Side-chain changes in a minibinder against Streptococcus glyoxalase

The site on this Streptococcus glyoxalase poses a problem of mixed chemistry. Oily side chains from its strands, loops and helices lie among polar groups and charges. A binder has to cover the nonpolar surface while offering partners to the polar groups it shields from water. All structures and outcomes described here are computed, and none has been measured.

Target sequence: MFHKDFSIMLYSSDVLADKTFWQAIGFTITDKEDLMGYPTFDMKVDATSPVTFTVFDLEFIKQVSPEVANHQPSILFETEHLAELHSNIKAHAPAIGDIQDQPFRNFNFQAPSGHYYAVKEK

Starting design, an 89-residue minibinder: SLSQEELAELSEKLLAEEGLYFEFEVPPGSEPNYASLLFKSDDPEENLYAAANIWEDEEGDYDIEIRIFDEQGEELEEMEFYVKYSDVN

This is the structural model for those sequences.
Amino acid sequence: MFHKDFSIMLYSSDVLADKTFWQAIGFTITDKEDLMGYPTFDMKVDATSPVTFTVFDLEFIKQVSPEVANHQPSILFETEHLAELHSNIKAHAPAIGDIQDQPFRNFNFQAPSGHYYAVKEK
Amino acid sequence: SLSQEELAELSEKLLAEEGLYFEFEVPPGSEPNYASLLFKSDDPEENLYAAANIWEDEEGDYDIEIRIFDEQGEELEEMEFYVKYSDVN
Repeated sequence: MFHKDFSIMLYSSDVLADKTFWQAIGFTITDKEDLMGYPTFDMKVDATSPVTFTVFDLEFIKQVSPEVANHQPSILFETEHLAELHSNIKAHAPAIGDIQDQPFRNFNFQAPSGHYYAVKEK
Repeated sequence: SLSQEELAELSEKLLAEEGLYFEFEVPPGSEPNYASLLFKSDDPEENLYAAANIWEDEEGDYDIEIRIFDEQGEELEEMEFYVKYSDVN
């Protein structure tokens, strides 16, 4: 059976900008040693989350794991505070969509990596 | 098919047969019939990495490429292995 703890790998074109961004919007950051001279960090939505996001430098991935370098998972975050979170992310994100009401209250945003993420109201 | 942990153990064994001692660090990525595994040298003063790229063919056997890098990402060595599933299962 699956363990409840697991990791999701993200590949970022600008790891340091991503670290600043995710921390600014409330993620818990754990610094990691560089891998082959490339920056890397872990993050969680909060310290108690069973899910760890490991953010690798895209150039590192292109070098050691080229088959997957263009992959990005689709991720849907949840919040009980959608409007407040939207306002906080808007202050930091390169791009953010307006809050939509259908099929549920939600919005999308772009991280400094260039990737988009979705948020729904819980 | 071998699990990610079994593939890491296999890769460590292949390296050890070459006199190279590495320990599994992280799996940078995967997809069907492909695994990517990163290893770091057991000797912390060496500061070397090994990157294994493993493809499972239609027979269920493995093509394994292992490249050795220094801490600046400079490739030092490249090795290739073919491993039959029946030999390791």

The binder meets the target mainly through four strands. Each round mutates the working design, the best one so far, and is compared with it.

Round 1. The Pro28→Val variant is predicted to gain affinity. In the binder's first strand, proline touches target Val64 and makes a backbone hydrogen bond to target Tyr11. Valine keeps that bond but lies against target Phe56 and Phe60. Elsewhere, binder Leu38 reaches target Leu35 and binder Arg67 bonds to the backbone of target Val64, while binder Trp55 and Glu71 lose hydrogen bonds. Valine suits a strand and complements aromatic rings, which may explain the gain. It is carried forward.

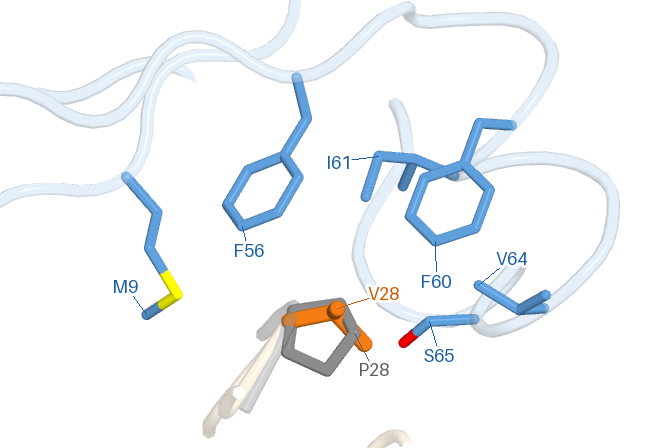
Pro28→Val near target Phe56, Phe60 and Val64, with the old side chain gray, the new one orange and target residues blue. Dashes in these pictures mark polar contacts in a single prediction; only those that persist from model to model count as bonds in the text.

Round 2. Leu38→Gln gives a binder predicted to bind more weakly than the working design. Leucine, in the second strand, rests against target Leu35 and Phe60, whereas the glutamine variant cannot be placed reliably. An amide probably pays to shed its water here and finds no partner among these nonpolar groups. Leu38 stays.

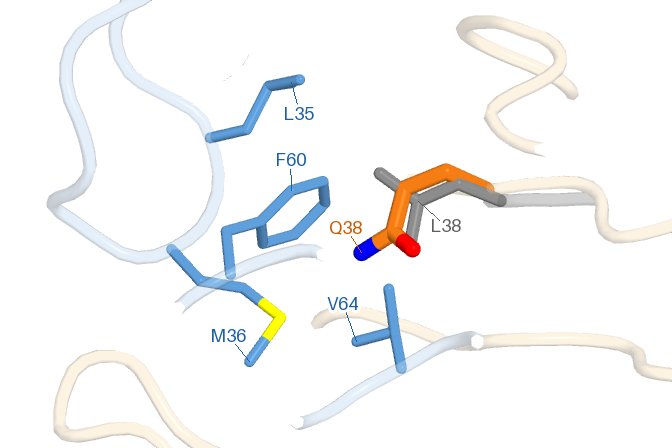
Leu38→Gln beside target Leu35, Met36, Phe60 and Val64.

Round 3. Following Phe69→Ile, the modelled complex is less stable. The ring in the binder's fourth strand covers target Met36 and Gln63, and with isoleucine the binding geometry becomes uncertain. Both residues are hydrophobic, so the position may need the reach and flat face of a ring. Phe69 is retained.

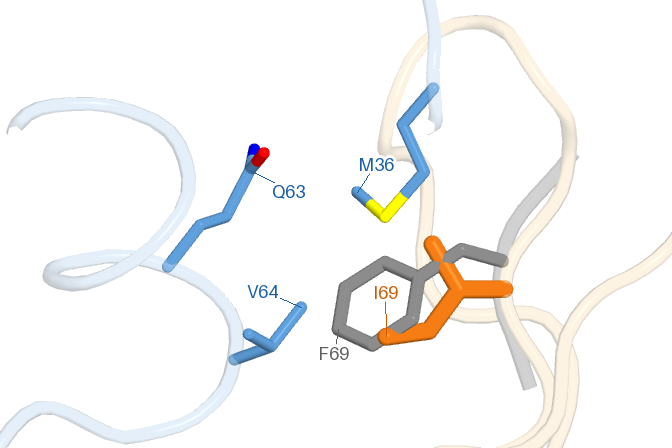
Phe69→Ile with target Met36, Gln63 and Val64.

Round 4. With Gly73→Ala, predicted binding moves upward. This binder loop position already makes a backbone hydrogen bond to target Gln63. Alanine preserves it and brings a methyl group against target Met36 and Tyr38. It likely buries extra nonpolar surface without disturbing the loop, and it joins the working design.

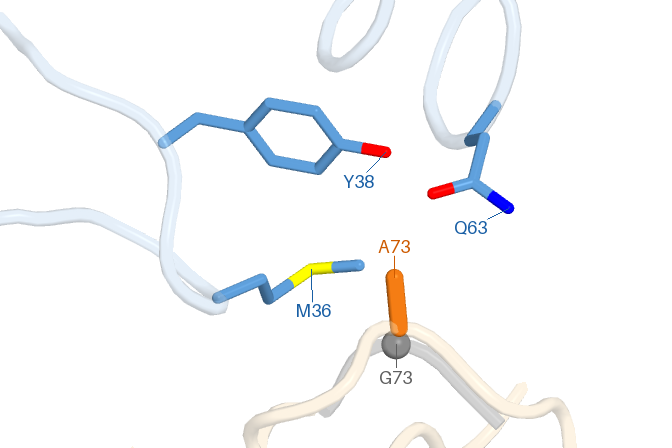
Gly73→Ala among target Met36, Tyr38 and Gln63.

Round 5. Tyr34→Met reads as a loss for predicted binding. Tyrosine, in the binder's second strand, hydrogen-bonds to target Ser65 and leans on target Glu67 and Val68. Methionine keeps the packing but not the bond. Binder Asn53 now bonds to Ser65 and binder Trp55 settles against Glu67, apparently without making up for the missing hydroxyl and ring. The mutation is dropped.

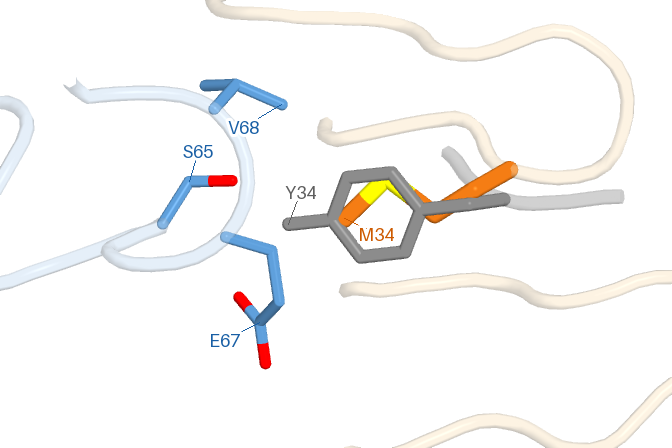
Tyr34→Met next to target Ser65, Glu67 and Val68.

Round 6. Once Glu71→Ala is made, the binder is expected to grip about as tightly as before. The loop glutamate only grazes target Met36 and Gly37, while alanine shows a backbone-to-backbone hydrogen bond with Gly37. Such a bond needs no particular side chain, and the carboxylate seems to add little. The working design keeps Glu71.

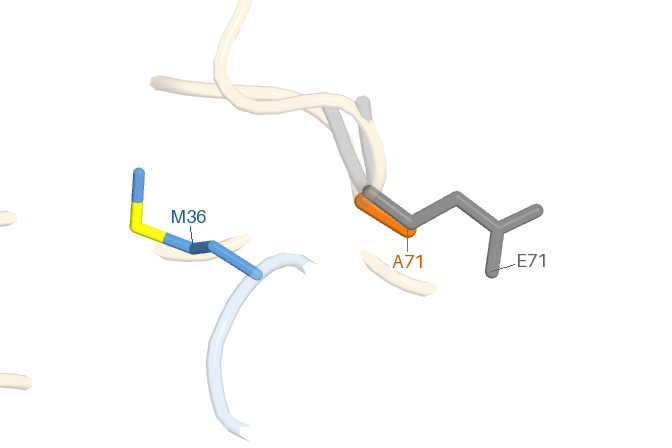
Glu71→Ala near target Met36.

Round 7. The Ser36→Asn variant is predicted to lose much of its affinity. Serine, in the binder's second strand, hydrogen-bonds to target Ser65, but with asparagine no dependable arrangement of the complex emerges. Asparagine can also form hydrogen bonds, so its larger, branched side chain may simply not fit. It is not adopted.

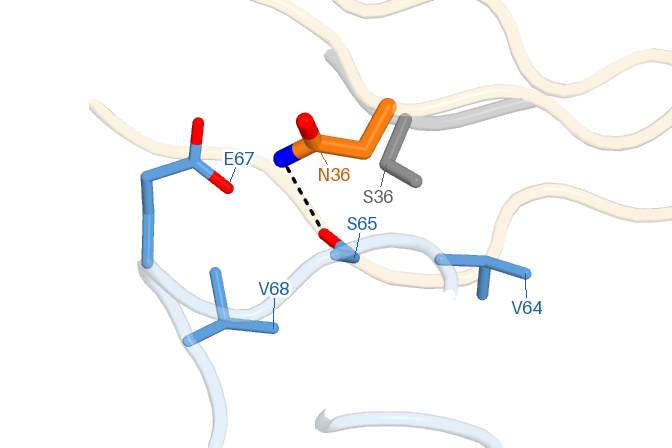
Ser36→Asn facing target Val64, Ser65, Glu67 and Val68.

Round 8. Tyr34→Ala yields weaker computed binding than the working design. Alanine has no lasting contact with the target, giving up both the bond to Ser65 and the packing against Glu67 and Val68. Binder Asn53 again bonds to Ser65. Methionine and alanine both lack the hydroxyl-bearing ring, which suggests that its combination of packing and hydrogen bonding matters. Tyr34 remains.

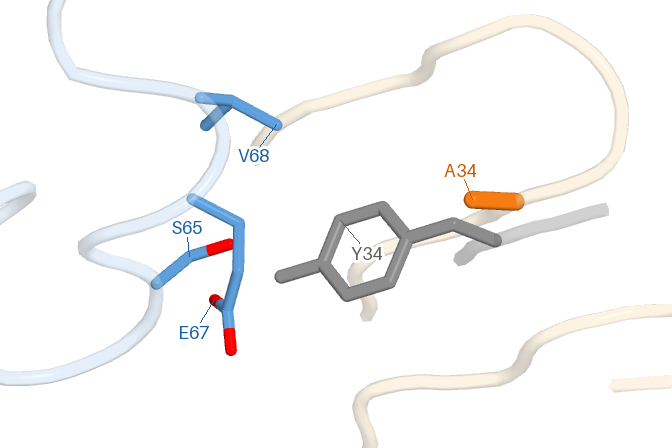
Tyr34→Ala with target Ser65, Glu67 and Val68.

Round 9. After Ser36→Met, the complex is predicted to be less stable. Methionine trades the hydrogen bond to target Ser65 for packing against Val64 and Ser65, and binder Tyr49 gains a bond to the backbone of target Asp34. Crowding could account for both this result and that of asparagine, with the flexible methionine chain easier to accommodate. The working design is unchanged.

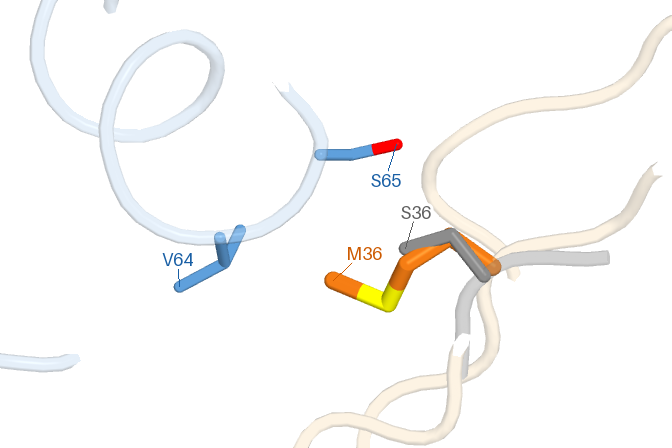
Ser36→Met against target Val64 and Ser65.

Round 10. In the model, Gly29→Thr moves binding sharply downward. Glycine, in the binder's first strand, makes only glancing contact with target Met9, Tyr11 and Val68. The threonine variant has no well-defined placement. Its branched side chain may collide with the target, or the backbone may need a shape that glycine adopts more easily. Gly29 is kept.

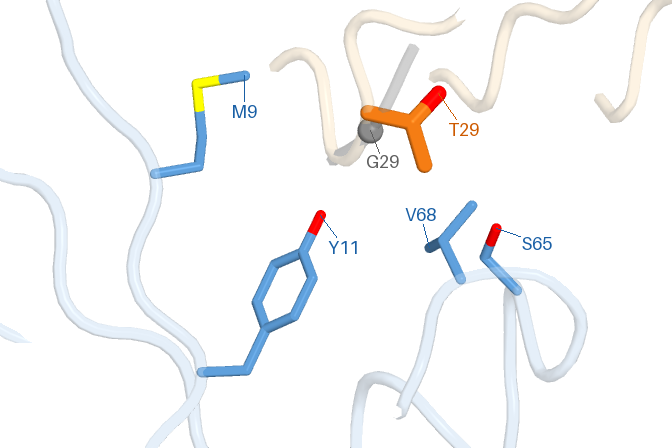
Gly29→Thr near target Met9, Tyr11, Ser65 and Val68.

Round 11. Glu31→Leu comes out as a gain for predicted binding. This first-strand glutamate touches target Val68 and His71 and hydrogen-bonds to the histidine. Leucine gives up the bond but covers target Glu67 as well as Val68 and His71, while binder Ala73 slips away from target Tyr38. In the starting design Glu31 lies near the like charge of Glu67, so relief of repulsion may add to better nonpolar packing. Leu31 is carried forward.

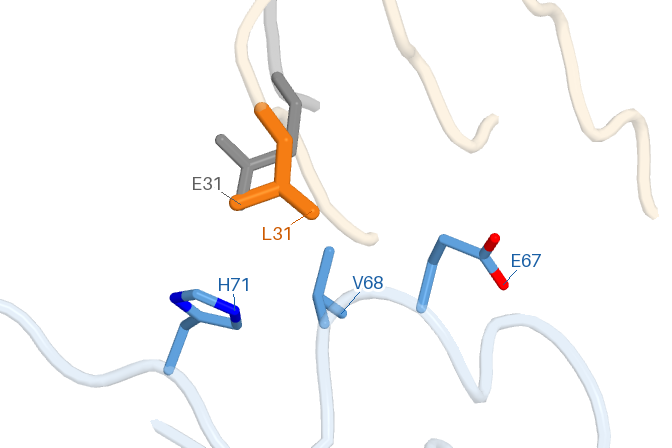
Glu31→Leu beside target Glu67, Val68 and His71.

Round 12. With Tyr21→Asp + Val26→Glu + Asn89→Gln in place, the binder is expected to grip more tightly. Binder loop positions 21 and 89 make no steady target contact before or after. In the first strand, Glu26 keeps valine's contact with target Phe56 and adds a salt bridge to target Lys32. Binder Val28 also renews its contact with Phe56, and binder Lys40 pairs with target Glu33. The bridge to Lys32 is a plausible contributor, but no variant separates the three mutations. All enter the working design.

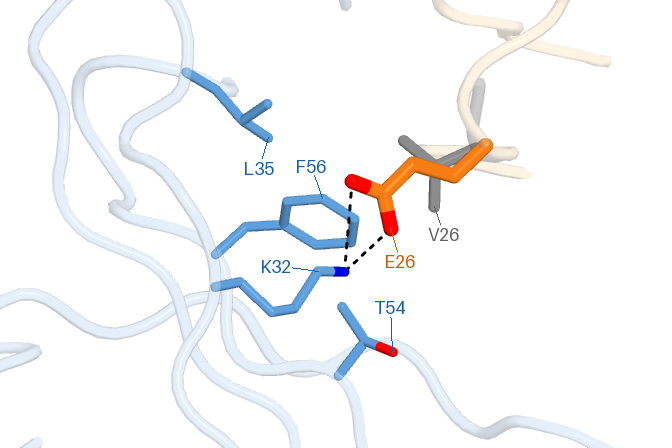
Val26→Glu with target Lys32, Leu35, Thr54 and Phe56.

Round 13. The Glu59→Asp variant is predicted to keep the affinity of the working design. Neither residue engages the target from this binder loop, so shortening the side chain while keeping its charge probably leaves the interface alone. Glu59 stays.

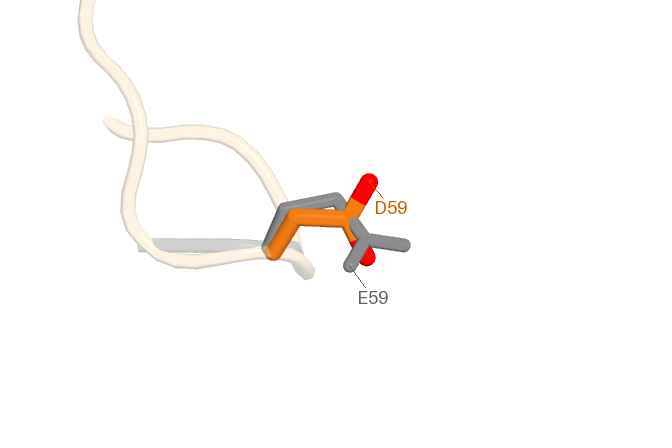
Glu59→Asp, with no target residue close enough to be drawn.

Round 14. Asn53→Phe gives a binder modelled to bind far more weakly. Asparagine, in the third strand, hydrogen-bonds to the backbone of target Val64. With phenylalanine, the binder's position on the target is unresolved. The ring cannot replace that bond and is probably too bulky so near the target's main chain. Asn53 is retained.

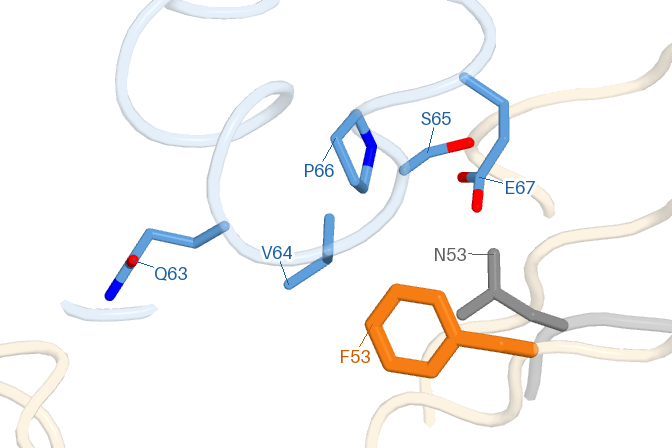
Asn53→Phe alongside target Gln63, Val64, Ser65, Pro66 and Glu67.

Round 15. Following Ala51→Trp, the computed complex is much less stable. Alanine, also in the binder's third strand, sits against target Val64, and the tryptophan variant finds no convincing fit. Where a methyl group already reaches the target, an indole ring likely forces the surfaces apart. Ala51 remains.

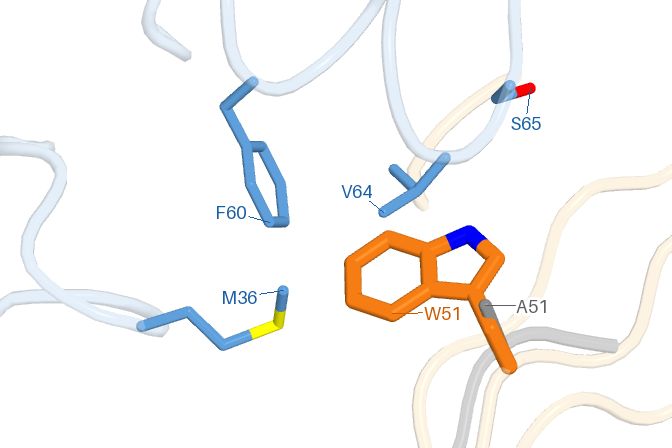
Ala51→Trp among target Met36, Phe60, Val64 and Ser65.

Round 16. With Ser36→Gly, predicted binding moves upward. Glycine loses the hydrogen bond to target Ser65 and only brushes that residue. The salt bridge from binder Lys40 to target Glu33 also disappears, as do the bonds from binder Tyr49 and Arg67 to the backbones of target Asp34 and Val64. These contacts do not explain the gain. Since both larger replacements fare worse than serine, space may matter more here than a hydrogen bond. Gly36 is carried forward.

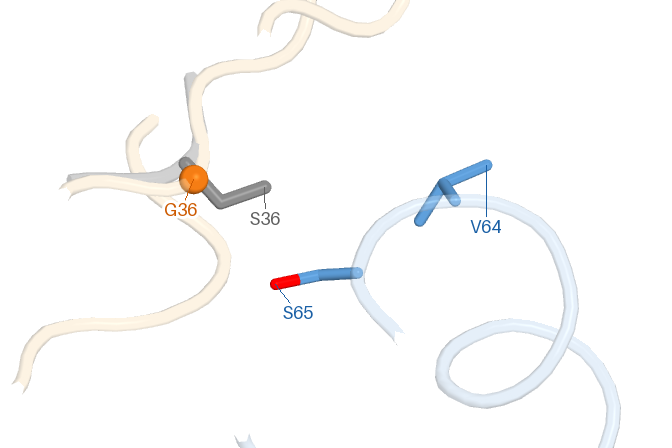
Ser36→Gly opposite target Val64 and Ser65.

Round 17. Glu71→Ala, applied to the updated working design, makes no appreciable difference to predicted binding. This time both glutamate and alanine form the backbone bond to target Gly37, supporting the inference that the side chain contributes little. Glu71 is left in place.

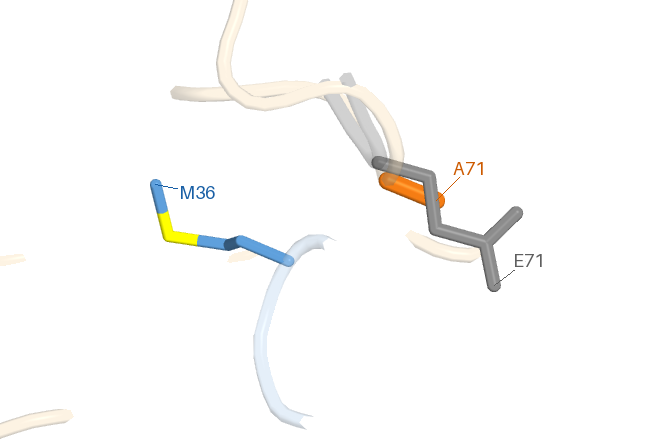
Glu71→Ala close to target Met36.

Round 18. Once Glu59→Asp is made in the updated design, the binder is expected to hold the target about as tightly as before. The loop residue again has no stable target contact in either form, and the mutation is not taken up.

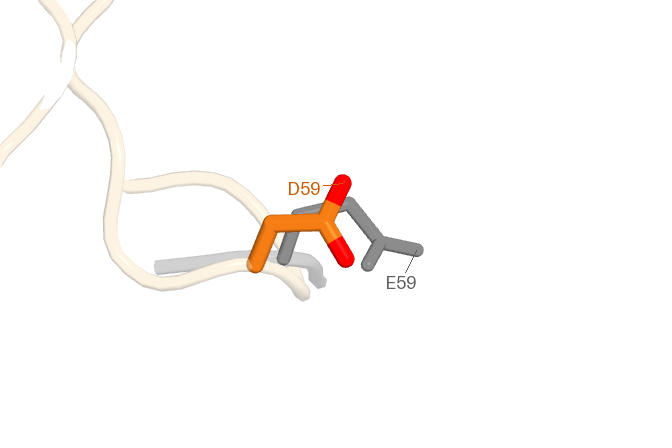
Glu59→Asp, with no target residue within drawing range.

The best design overall is the one from round 16. It carries Tyr21→Asp + Val26→Glu + Pro28→Val + Glu31→Leu + Ser36→Gly + Gly73→Ala + Asn89→Gln. It is predicted to bind far better than the starting design, and its interface is modelled with confidence.

Final sequence: SLSQEELAELSEKLLAEEGLDFEFEEPVGSLPNYAGLLFKSDDPEENLYAAANIWEDEEGDYDIEIRIFDEQAEELEEMEFYVKYSDVQ

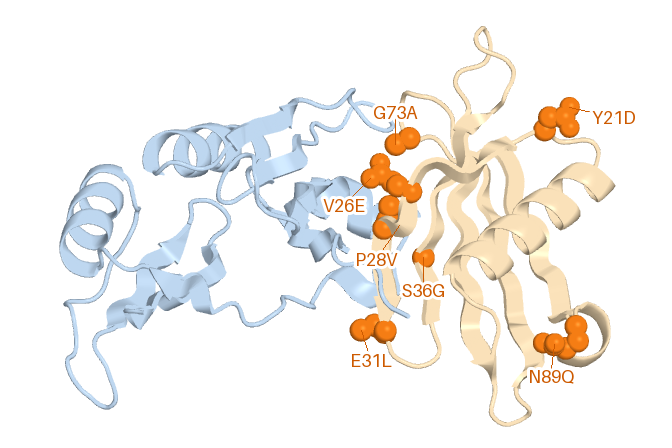
The whole final complex, with the target pale blue, the binder pale orange and side chains that differ from the start as orange spheres.

The predictions favor a binder that covers this target's nonpolar surface with closely fitted side chains. That means valine at binder position 28 against target Phe56 and Phe60, leucine at 38 against Leu35 and Phe60, and an aromatic ring at 69 against Met36 and Val64. Leucine at 31 suits target Glu67, Val68 and His71, and alanine at 73 suits Met36 and Tyr38. Binder Tyr49, Trp55 and Arg67 also contact the target but are untested.

The favored polar groups have definite partners: binder Tyr34 with target Ser65, and binder Asn53 with the backbone of target Val64. Binder Glu26 pairs with target Lys32, although its separate benefit is unknown. Binder positions 29, 36 and 51 do best small, as glycine, glycine and alanine, while 59 and 71 tolerate the substitutions tried. The predictions argue against added bulk at 29, 36, 51 and 53, a polar amide at 38, loss of the rings at 34 and 69, and probably a negative charge at 31 beside target Glu67.